# Reading a binder interface on a DUF192 domain, one variant at a time

The surface this binder covers is a mixed one: a greasy helix face, the exposed edges of several strands, and loops carrying positive charge. It belongs to a bacterial DUF192 domain-containing protein, and the binder is a 90-residue, three-helix miniprotein. Every structure and every binding effect described here is computed; none has been measured in a laboratory.

Target sequence: MPTRHVAIVDETTGRTLAAEARVAERFGERLRGLMFTARLRPGEGLVIVPCASIHMLGMRFPIDAVFFDRAGVVTKVVRGLRPWVGLAFAPRGTRGVAELPLGAAVETEAGHRLRFEPPL

Starting design, the first parent: DDEDEEFDKQSDKLEKTSKKLDKAIRNGDSDDELIEIAQELQEDIKELDDFIKDDGLSEYYNEIDLIIAAFVYDFLESLIKDLKKKRKKQ

Backbone model:
Amino acid sequence: MPTRHVAIVDETTGRTLAAEARVAERFGERLRGLMFTARLRPGEGLVIVPCASIHMLGMRFPIDAVFFDRAGVVTKVVRGLRPWVGLAFAPRGTRGVAELPLGAAVETEAGHRLRFEPPL
Amino acid sequence: DDEDEEFDKQSDKLEKTSKKLDKAIRNGDSDDELIEIAQELQEDIKELDDFIKDDGLSEYYNEIDLIIAAFVYDFLESLIKDLKKKRKKQ
Repeated sequence: MPTRHVAIVDETTGRTLAAEARVAERFGERLRGLMFTARLRPGEGLVIVPCASIHMLGMRFPIDAVFFDRAGVVTKVVRGLRPWVGLAFAPRGTRGVAELPLGAAVETEAGHRLRFEPPL
Repeated sequence: DDEDEEFDKQSDKLEKTSKKLDKAIRNGDSDDELIEIAQELQEDIKELDDFIKDDGLSEYYNEIDLIIAAFVYDFLESLIKDLKKKRKKQ
């Protein structure tokens, strides 16, 4: 399956979190995440699904992480996850996580509703 | 829900310890301090993993989430071993 991309909108704030986020659905892609990636540009991101946790091993830059359930409701936001030692687990019911450039999730909070275009 | 509250407590503790380790590394704290915090983080990871398994929460987490816990645990073990080797050379 070719890698697909989605836009991510926080409908509660009206803000676009990512204009073009890659979707990681295969086991290896989900575990690798953004490991060894040089950077994320504004508007880029990675959506990992299914997934309810995040590691920062092999990362070169900090990120913001937005966890969401099957309805697109945000279950947890972790801002400024640091390379190597950053680690977080999301509550039950979480479907996936959006890994975003540092600062992208500054206004996003648990309970907000995300929209994915095209739908996940 | 009591299970959700306990999960939140343990995940918050884990994240706090992770930040403490990051700060200690960035501040250049002693090797002994780094070992102590890394071991504390390993304990936090094990505690959360055990809670998920023991309290019937396993069905809400998939194999990738458990492997992530193991990955970070193993990284911390390697870090601790390297720091201990450094002390022996002194």

On the target, Phe27, Arg30 and Leu31 form the helix face. Ser53, His55, Lys76, Leu87 and Phe89 lie in strands, while Ala52, Leu57, Arg82, Val85 and Arg92 sit in loops. The binder meets them mainly with helix 1 and helix 3. Helix 2 adds a few greasy contacts, and the loop before helix 3 reaches Ala52 and Arg92. A variant that ranks above the parent becomes the next parent; otherwise the parent stays.

## 1. Y61V, E63Y, I68S

What happens when the starting design takes Y61V in the loop before helix 3, with E63Y and I68S in helix 3?

Prediction: The variant ranks far lower, and the parent stays. In the parent, binder Tyr61 packs on target Ala52, and its side chain hydrogen-bonds to the backbone of Ala90 and Arg92. Glu63 packs on Phe27, and Ile68 on Ser53 and His55. The variant's modelled pose is too uncertain to read new contacts from. One likely factor is that valine has no polar group to replace tyrosine's hydrogen bonds, but the three mutations cannot be judged separately.

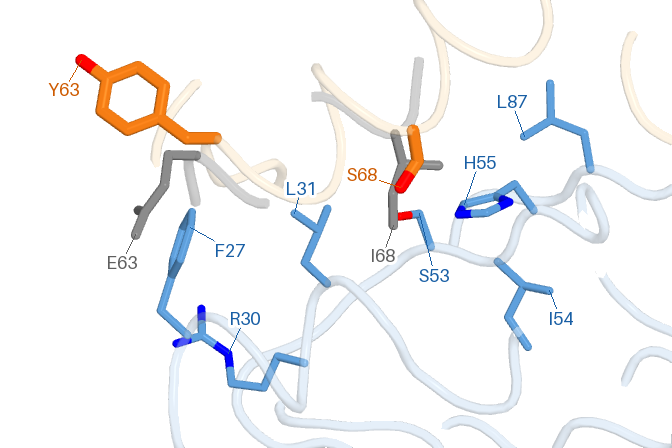
Close-up of I68S and E63Y, old side chains gray and new ones orange, with target residues including Phe27, Leu31, Ser53 and His55 in blue. These views use one predicted model apiece and draw its polar contacts as dashes; the description keeps to bonds found in a majority of the models.

## 2. E15K, L21N, I67K

How does the same parent respond to E15K and L21N in helix 1 together with I67K in helix 3?

Prediction: This variant is expected to be a much weaker binder, so the parent is unchanged. Parent Glu15 forms a salt bridge with target Lys76 and packs on Ala88. Leu21 packs on Val85, and Ile67 on Phe27 and Leu31. No reliable pose emerges for the variant. Lysine at 15 would probably repel Lys76, since both are positive, though the other two mutations may matter as much.

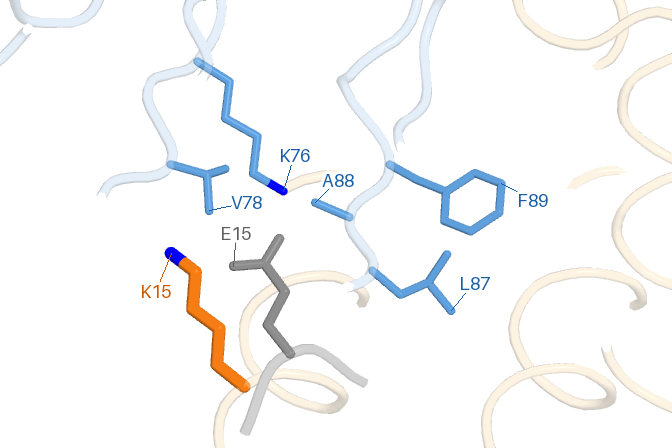
Close-up of E15K, with the variant laid onto the earlier design's pose, near target residues Lys76, Val78, Ala88 and Phe89.

## 3. D22G

What does the single mutation D22G, in helix 1, do to the parent?

Prediction: It is predicted to diminish binding, and the starting design remains the parent. Asp22 packs on target Arg82 and Val85; Gly22 only grazes Val85. Binder Arg26 now packs on Arg82 instead. The likely reason is that glycine has no side chain, so it offers neither bulk nor a negative charge beside Arg82. In helix 3, Ile64 also loses Cys51, and Ile67 loses Phe27 and Leu31, which the mutation itself does not obviously explain.

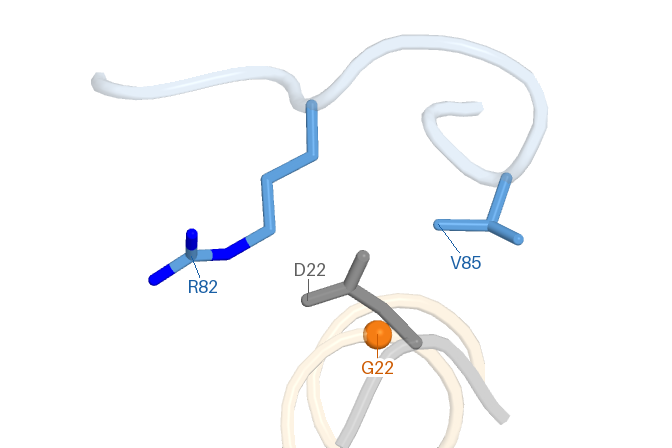
Close-up of D22G beside target residues Arg82 and Val85.

## 4. E15D

Can aspartate stand in for glutamate at position 15 of helix 1, with E15D as the only mutation?

Prediction: The variant ranks lower, and the parent is kept. Asp15 still forms the salt bridge with target Lys76, but the packing on Ala88 is gone. Aspartate carries the same charge on a shorter side chain, which probably costs it that second contact.

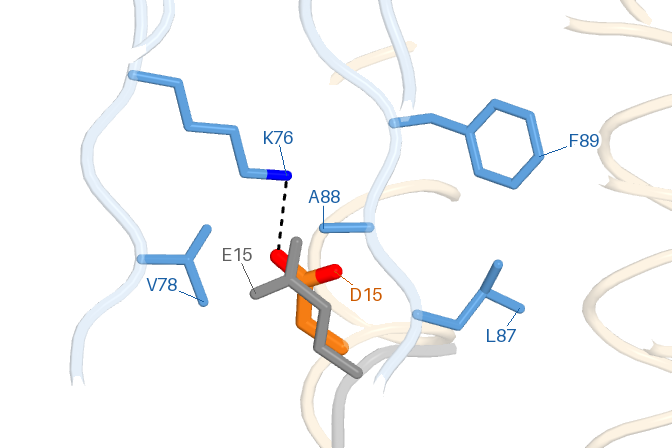
Close-up of E15D near target residues Lys76, Val78, Leu87, Ala88 and Phe89.

## 5. D8N

What if Asp8, in helix 1, becomes asparagine through D8N alone?

Prediction: Binding is expected to stay about the same, and the mutation is not carried forward. Asp8 makes no lasting contact with the target, and Asn8 merely brushes Pro91. With so little interface at this position, exchanging a charged side chain for a neutral one of similar size probably has little to act on.

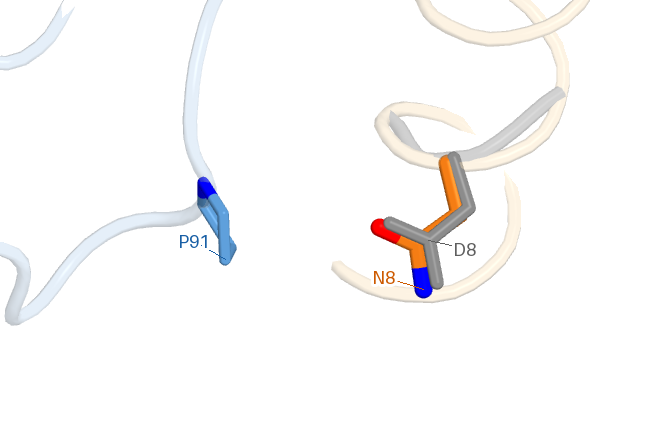
Close-up of D8N near target residue Pro91.

## 6. S18G, E63D, D65V

What is the effect of S18G in helix 1 combined with E63D and D65V in helix 3?

Prediction: The combination is predicted to diminish binding severely, so the parent stands. The side chain of parent Ser18 hydrogen-bonds to the backbone of target Val85. Glu63 packs on Phe27. Asp65 packs on Ala52 and Ser53, and its side chain hydrogen-bonds to the backbone of both and to the side chain of Ser53. The variant's placement on the target cannot be trusted. Valine is nonpolar and cannot replace Asp65's hydrogen bonds, a plausible contributor, but the blame cannot be divided.

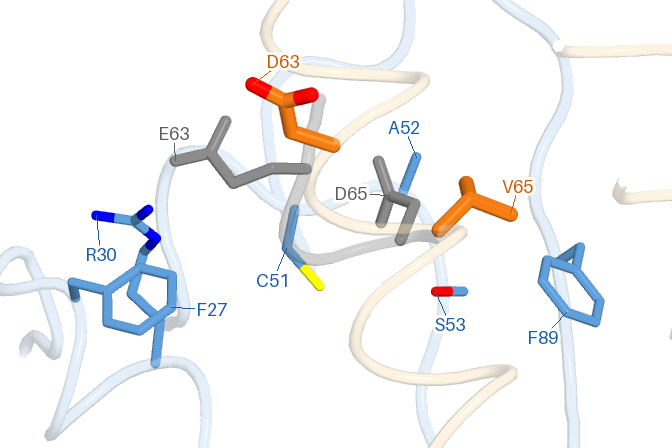
Close-up of D65V and E63D near target residues Phe27, Arg30, Cys51, Ala52, Ser53 and Phe89.

## 7. I25V, A69V, F71I

How does the parent fare with I25V in helix 1 and A69V and F71I in helix 3?

Prediction: It ranks lower with them, and they are dropped. Ile25's light touch on target Val85 disappears with valine. Val69 keeps the packing on Phe89, and Ile71 keeps Leu57 while adding His55. Elsewhere, binder Ser11 gains hydrogen bonds to Lys76 and to the backbone of Phe89, whereas Tyr61 loses its bond to the backbone of Arg92 and Val72 loses Leu57. Gains and losses are mixed, so the contacts do not settle the cause.

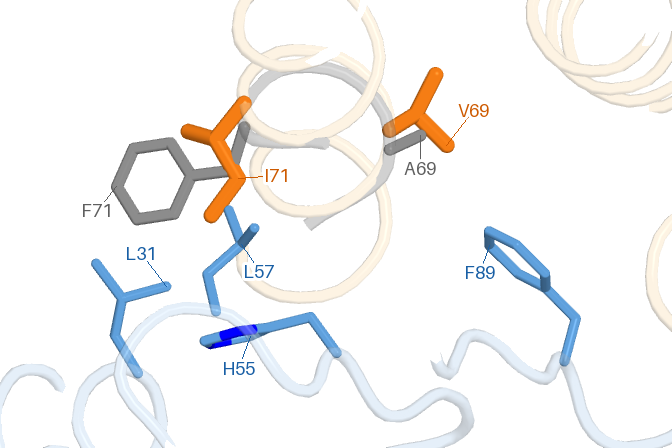
Close-up of F71I and A69V near target residues Leu31, His55, Leu57 and Phe89.

## 8. D4E, E15M, D22E

What follows from three mutations in helix 1: D4E, E15M and D22E?

Prediction: The variant ranks far lower, leaving the starting design as the parent. There, Asp4 forms a salt bridge with target Arg92, Glu15 pairs with Lys76 and packs on Ala88, and Asp22 packs on Arg82 and Val85. The variant yields no dependable pose. D4E and D22E preserve charge, but methionine at 15 is neutral and cannot pair with Lys76, which may contribute to the drop.

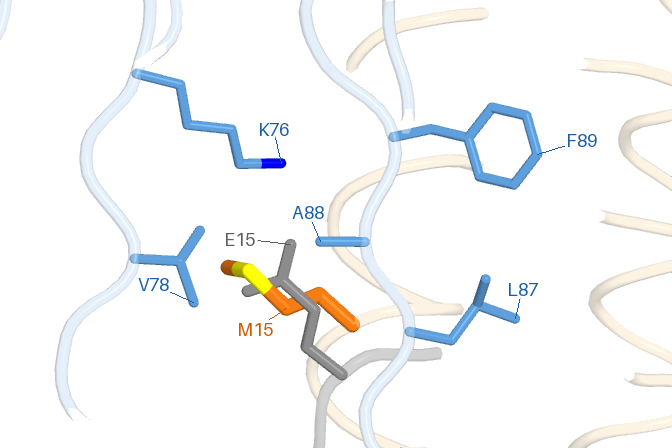
Close-up of E15M near target residues Lys76, Val78, Leu87, Ala88 and Phe89.

## 9. F71L

Does position 71 in helix 3 do better or worse with leucine, when F71L is the only mutation?

Prediction: F71L is predicted to boost binding, and this variant becomes the new parent. The contacts do not explain why. Phe71 packs on target Leu57, whereas Leu71 touches Leu57 and Leu31 only lightly, and Ile64 loses its packing on Cys51. Leucine stays greasy but is smaller and not aromatic, so a better fit is possible, though unproven.

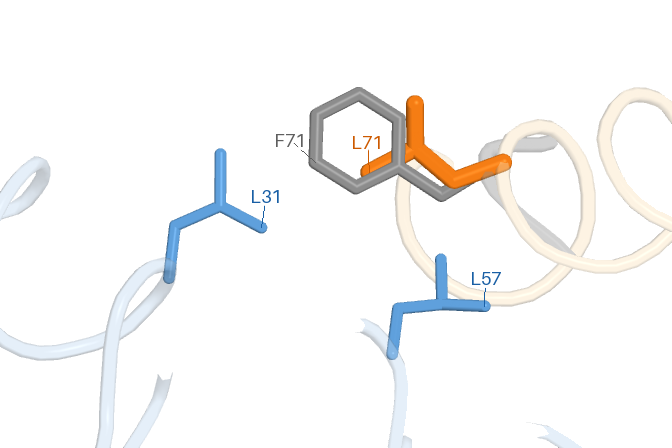
Close-up of F71L near target residues Leu31 and Leu57.

## 10. F7M, S11E, L71F

What happens when the F71L parent takes F7M and S11E in helix 1, plus L71F, which restores the original phenylalanine?

Prediction: This is expected to be a much weaker binder, and the parent keeps Leu71. Parent Phe7 packs on target Phe89, Ala90 and Pro91, while Ser11 lightly touches Lys76 and Phe89. The new pose is unclear. L71F alone would recreate the starting design, which ranks below this parent but not far below, so F7M, S11E or both probably add to the loss. Methionine's lack of an aromatic ring is one candidate reason.

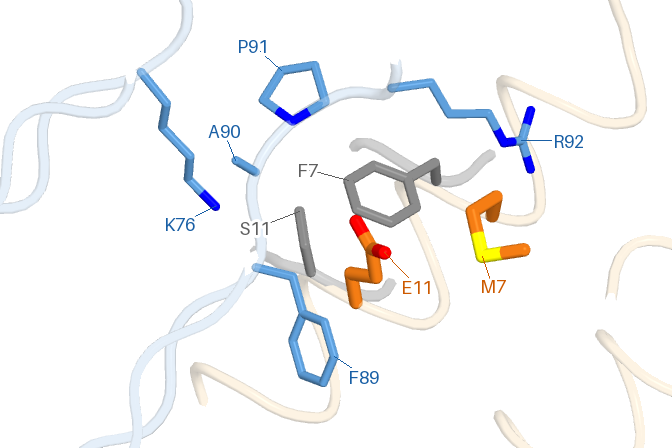
Close-up of F7M and S11E near target residues Lys76, Phe89, Ala90, Pro91 and Arg92.

## 11. F7L, L21S, D65R

How does the F71L parent respond to F7L and L21S in helix 1 with D65R in helix 3?

Prediction: The variant ranks far lower, and the parent does not change. The parent has Phe7 on target Phe89, Ala90 and Pro91, Leu21 on Val85, and Asp65 hydrogen-bonded to Ala52 and Ser53. No firm pose replaces that arrangement. Arginine is larger than aspartate and reverses its charge, so it is probably a poor substitute at 65, but the other mutations share the suspicion.

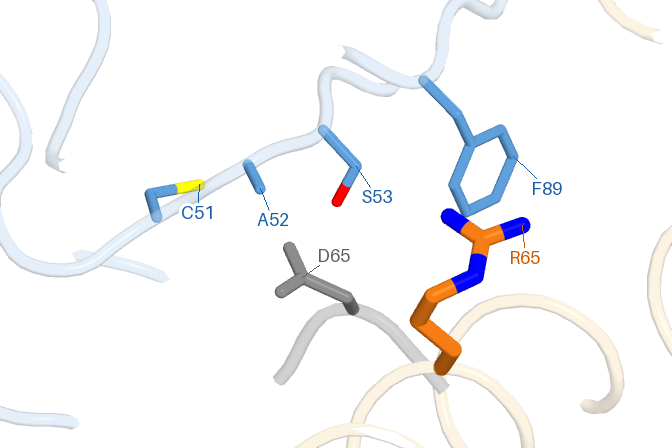
Close-up of D65R, with the variant laid onto the earlier design's pose, near target residues Cys51, Ala52, Ser53 and Phe89.

## 12. L48I, I52M, Y60F

What do L48I and I52M in helix 2, together with Y60F in the following loop, do to the F71L parent?

Prediction: Together they are predicted to boost binding, and all three join F71L in the new parent. Ile48 still packs on target Phe89, and Phe60 still packs on Arg92. Met52 now packs on Phe89, where Ile52 had no steady contact; methionine's longer side chain probably helps it reach. Ser11 also gains a hydrogen bond to the backbone of Phe89, Ile64 regains Cys51, and Leu71 packs on Leu31. Glu3 loses its salt bridge with Arg92. Credit belongs to the set, not to one mutation.

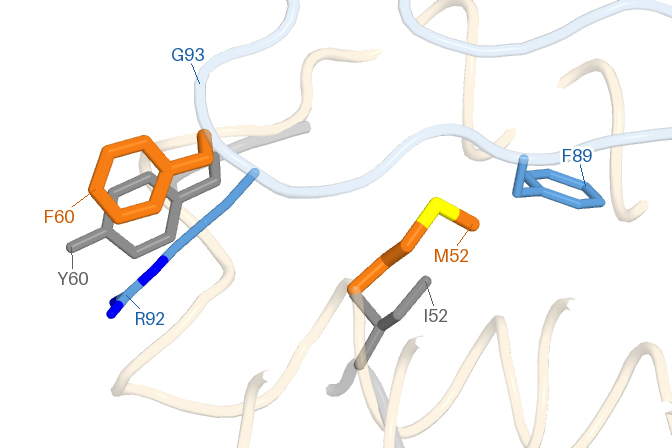
Close-up of Y60F and I52M near target residues Phe89, Arg92 and Gly93.

## 13. N62G, E63D, K88A

What if this parent takes N62G in the loop, E63D at the start of helix 3 and K88A near its end?

Prediction: The variant ranks higher, and all three mutations are carried forward. Its direct contacts offer no explanation. Asn62 only grazes target Arg30, Pro50 and Cys51, and Gly62 has no steady contact. Positions 63 and 88 touch nothing steadily before or after. Any benefit may arise within the binder itself, but that is a guess.

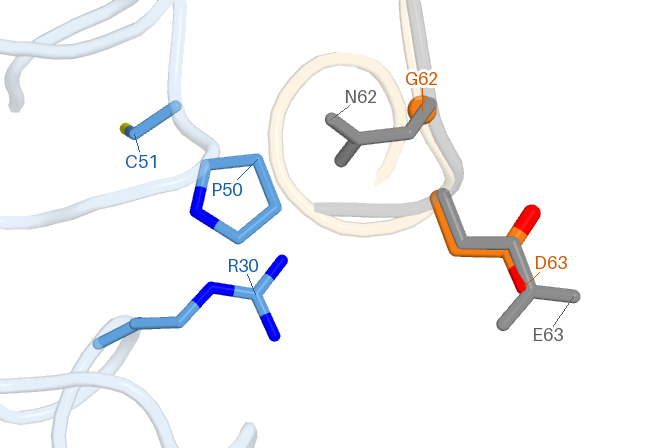
Close-up of N62G and E63D near target residues Arg30, Pro50 and Cys51.

## 14. S18G, D22G, I48V

How does the updated parent handle S18G and D22G in helix 1 with I48V in helix 2?

Prediction: The variant is expected to be a weaker binder, so the parent stays. Here Asp22 forms a salt bridge with target Arg82 as well as packing on it and on Val85. Gly22 and Gly18 each just graze Val85, and Ser18's hydrogen bond to the Val85 backbone is gone. Val48 keeps its packing on Phe89, and Arg26 moves onto Arg82. Glycine's missing side chain likely accounts for the lost polar contacts, though the drop belongs to the group.

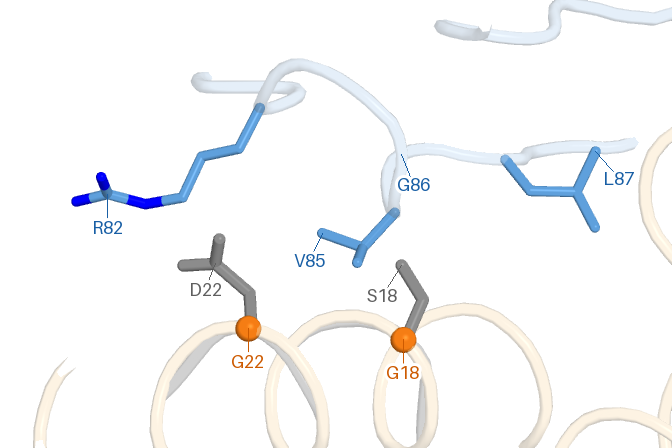
Close-up of D22G and S18G near target residues Arg82, Val85, Gly86 and Leu87.

## 15. E15D, G56P, I68N

What is the result of E15D in helix 1, G56P in the loop and I68N in helix 3?

Prediction: The variant ranks lower, and the parent is retained. Asp15 keeps the salt bridge with target Lys76 but loses the packing on Val78 and Ala88, probably because it is shorter. Pro56 loses a faint touch on Arg92. Asn68 hydrogen-bonds to Ser53 and still packs on His55, but no longer packs on Ser53. Around Arg92, Glu3 and Tyr61 gain contacts while Asp4 and Leu57 lose theirs. Val72 gains His55, and Ile64 loses Cys51. The share due to each mutation is unresolved.

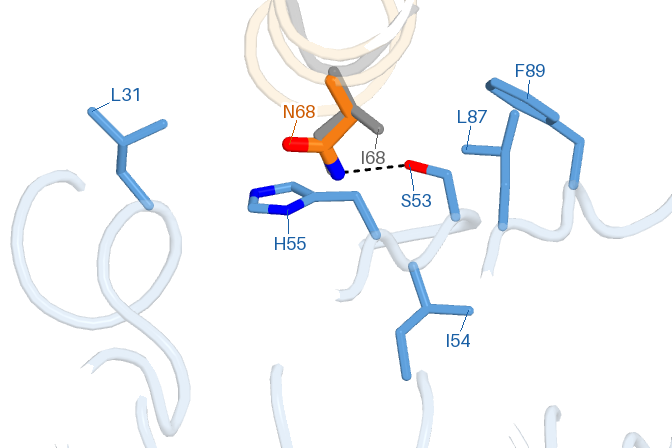
Close-up of I68N near target residues Leu31, Ser53, Ile54, His55, Leu87 and Phe89.

## 16. D65Q, I68R, F75S

What happens to the parent with three mutations in helix 3: D65Q, I68R and F75S?

Prediction: They are predicted to diminish binding greatly, and none is kept. In the parent, Asp65 hydrogen-bonds to target Ala52 and Ser53, Ile68 packs on Ser53 and His55, and Phe75 packs on Leu57 and Trp84. The variant gives no settled pose. Serine is small and polar, so it probably cannot replace Phe75's greasy packing, but the individual effects remain tangled.

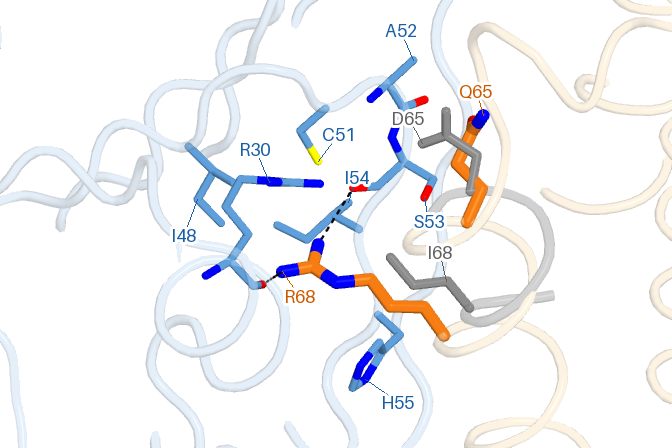
Close-up of I68R and D65Q near target residues Arg30, Ile48, Cys51, Ala52, Ser53, Ile54 and His55.

## The best design

The best variant is the parent that emerged from N62G, E63D and K88A. It also carries F71L, L48I, I52M and Y60F, and it ranks far higher than the starting design.

Best design: DDEDEEFDKQSDKLEKTSKKLDKAIRNGDSDDELIEIAQELQEDIKEIDDFMKDDGLSEFYGDIDLIIAALVYDFLESLIKDLKKKRAKQ

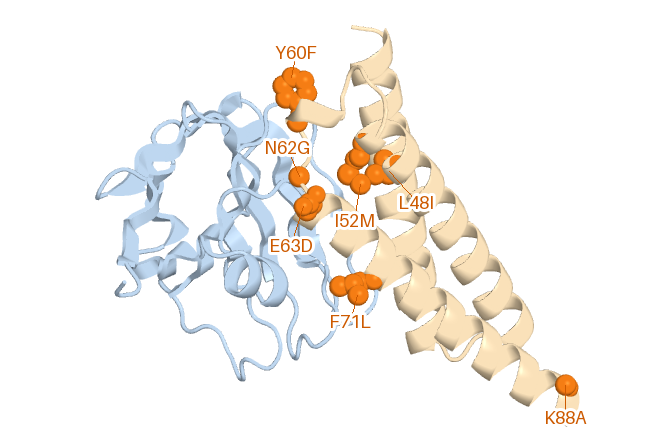
The whole final complex, target in pale blue and binder in pale orange, with the side chains that differ from the start as orange spheres.

## What this target wants from a binder

The predictions favor negative side chains in helix 1 facing the target's positive ones. Glutamate at 15 suits Lys76 and its neighbors: aspartate alone ranks lower even with the salt bridge kept. Aspartate at 22 suits Arg82, and glycine alone ranks lower there. Lysine at 15, and glycine at 18, appear only in losing groups, so the case against them is less certain.

Greasy side chains suit the strands and the helix face. Phe7 on Phe89, Leu21 on Val85, Ile67 on Phe27 and Leu31, and Phe75 on Leu57 and Trp84 all look worth keeping, as does Ile68 on Ser53 and His55. Their replacements were tried only in groups, so this is a cautious lesson. At 71, leucine is favored over phenylalanine, a result isolated by a single mutation. Methionine at 52 arrives in a winning group and adds contact with Phe89.

Polar precision seems to matter at Asp65 and Tyr61, which hydrogen-bond to the target's backbone. Valine, arginine and glutamine at 65 all fall in groups that rank far lower, as does valine at 61.

The predictions advise against charge reversal near Lys76, lost side chains near Arg82, and polar or charged replacements at greasy contacts. Positions with little contact, such as 8, 62, 63 and 88, appear more tolerant, and contacts alone do not always foretell the ranking.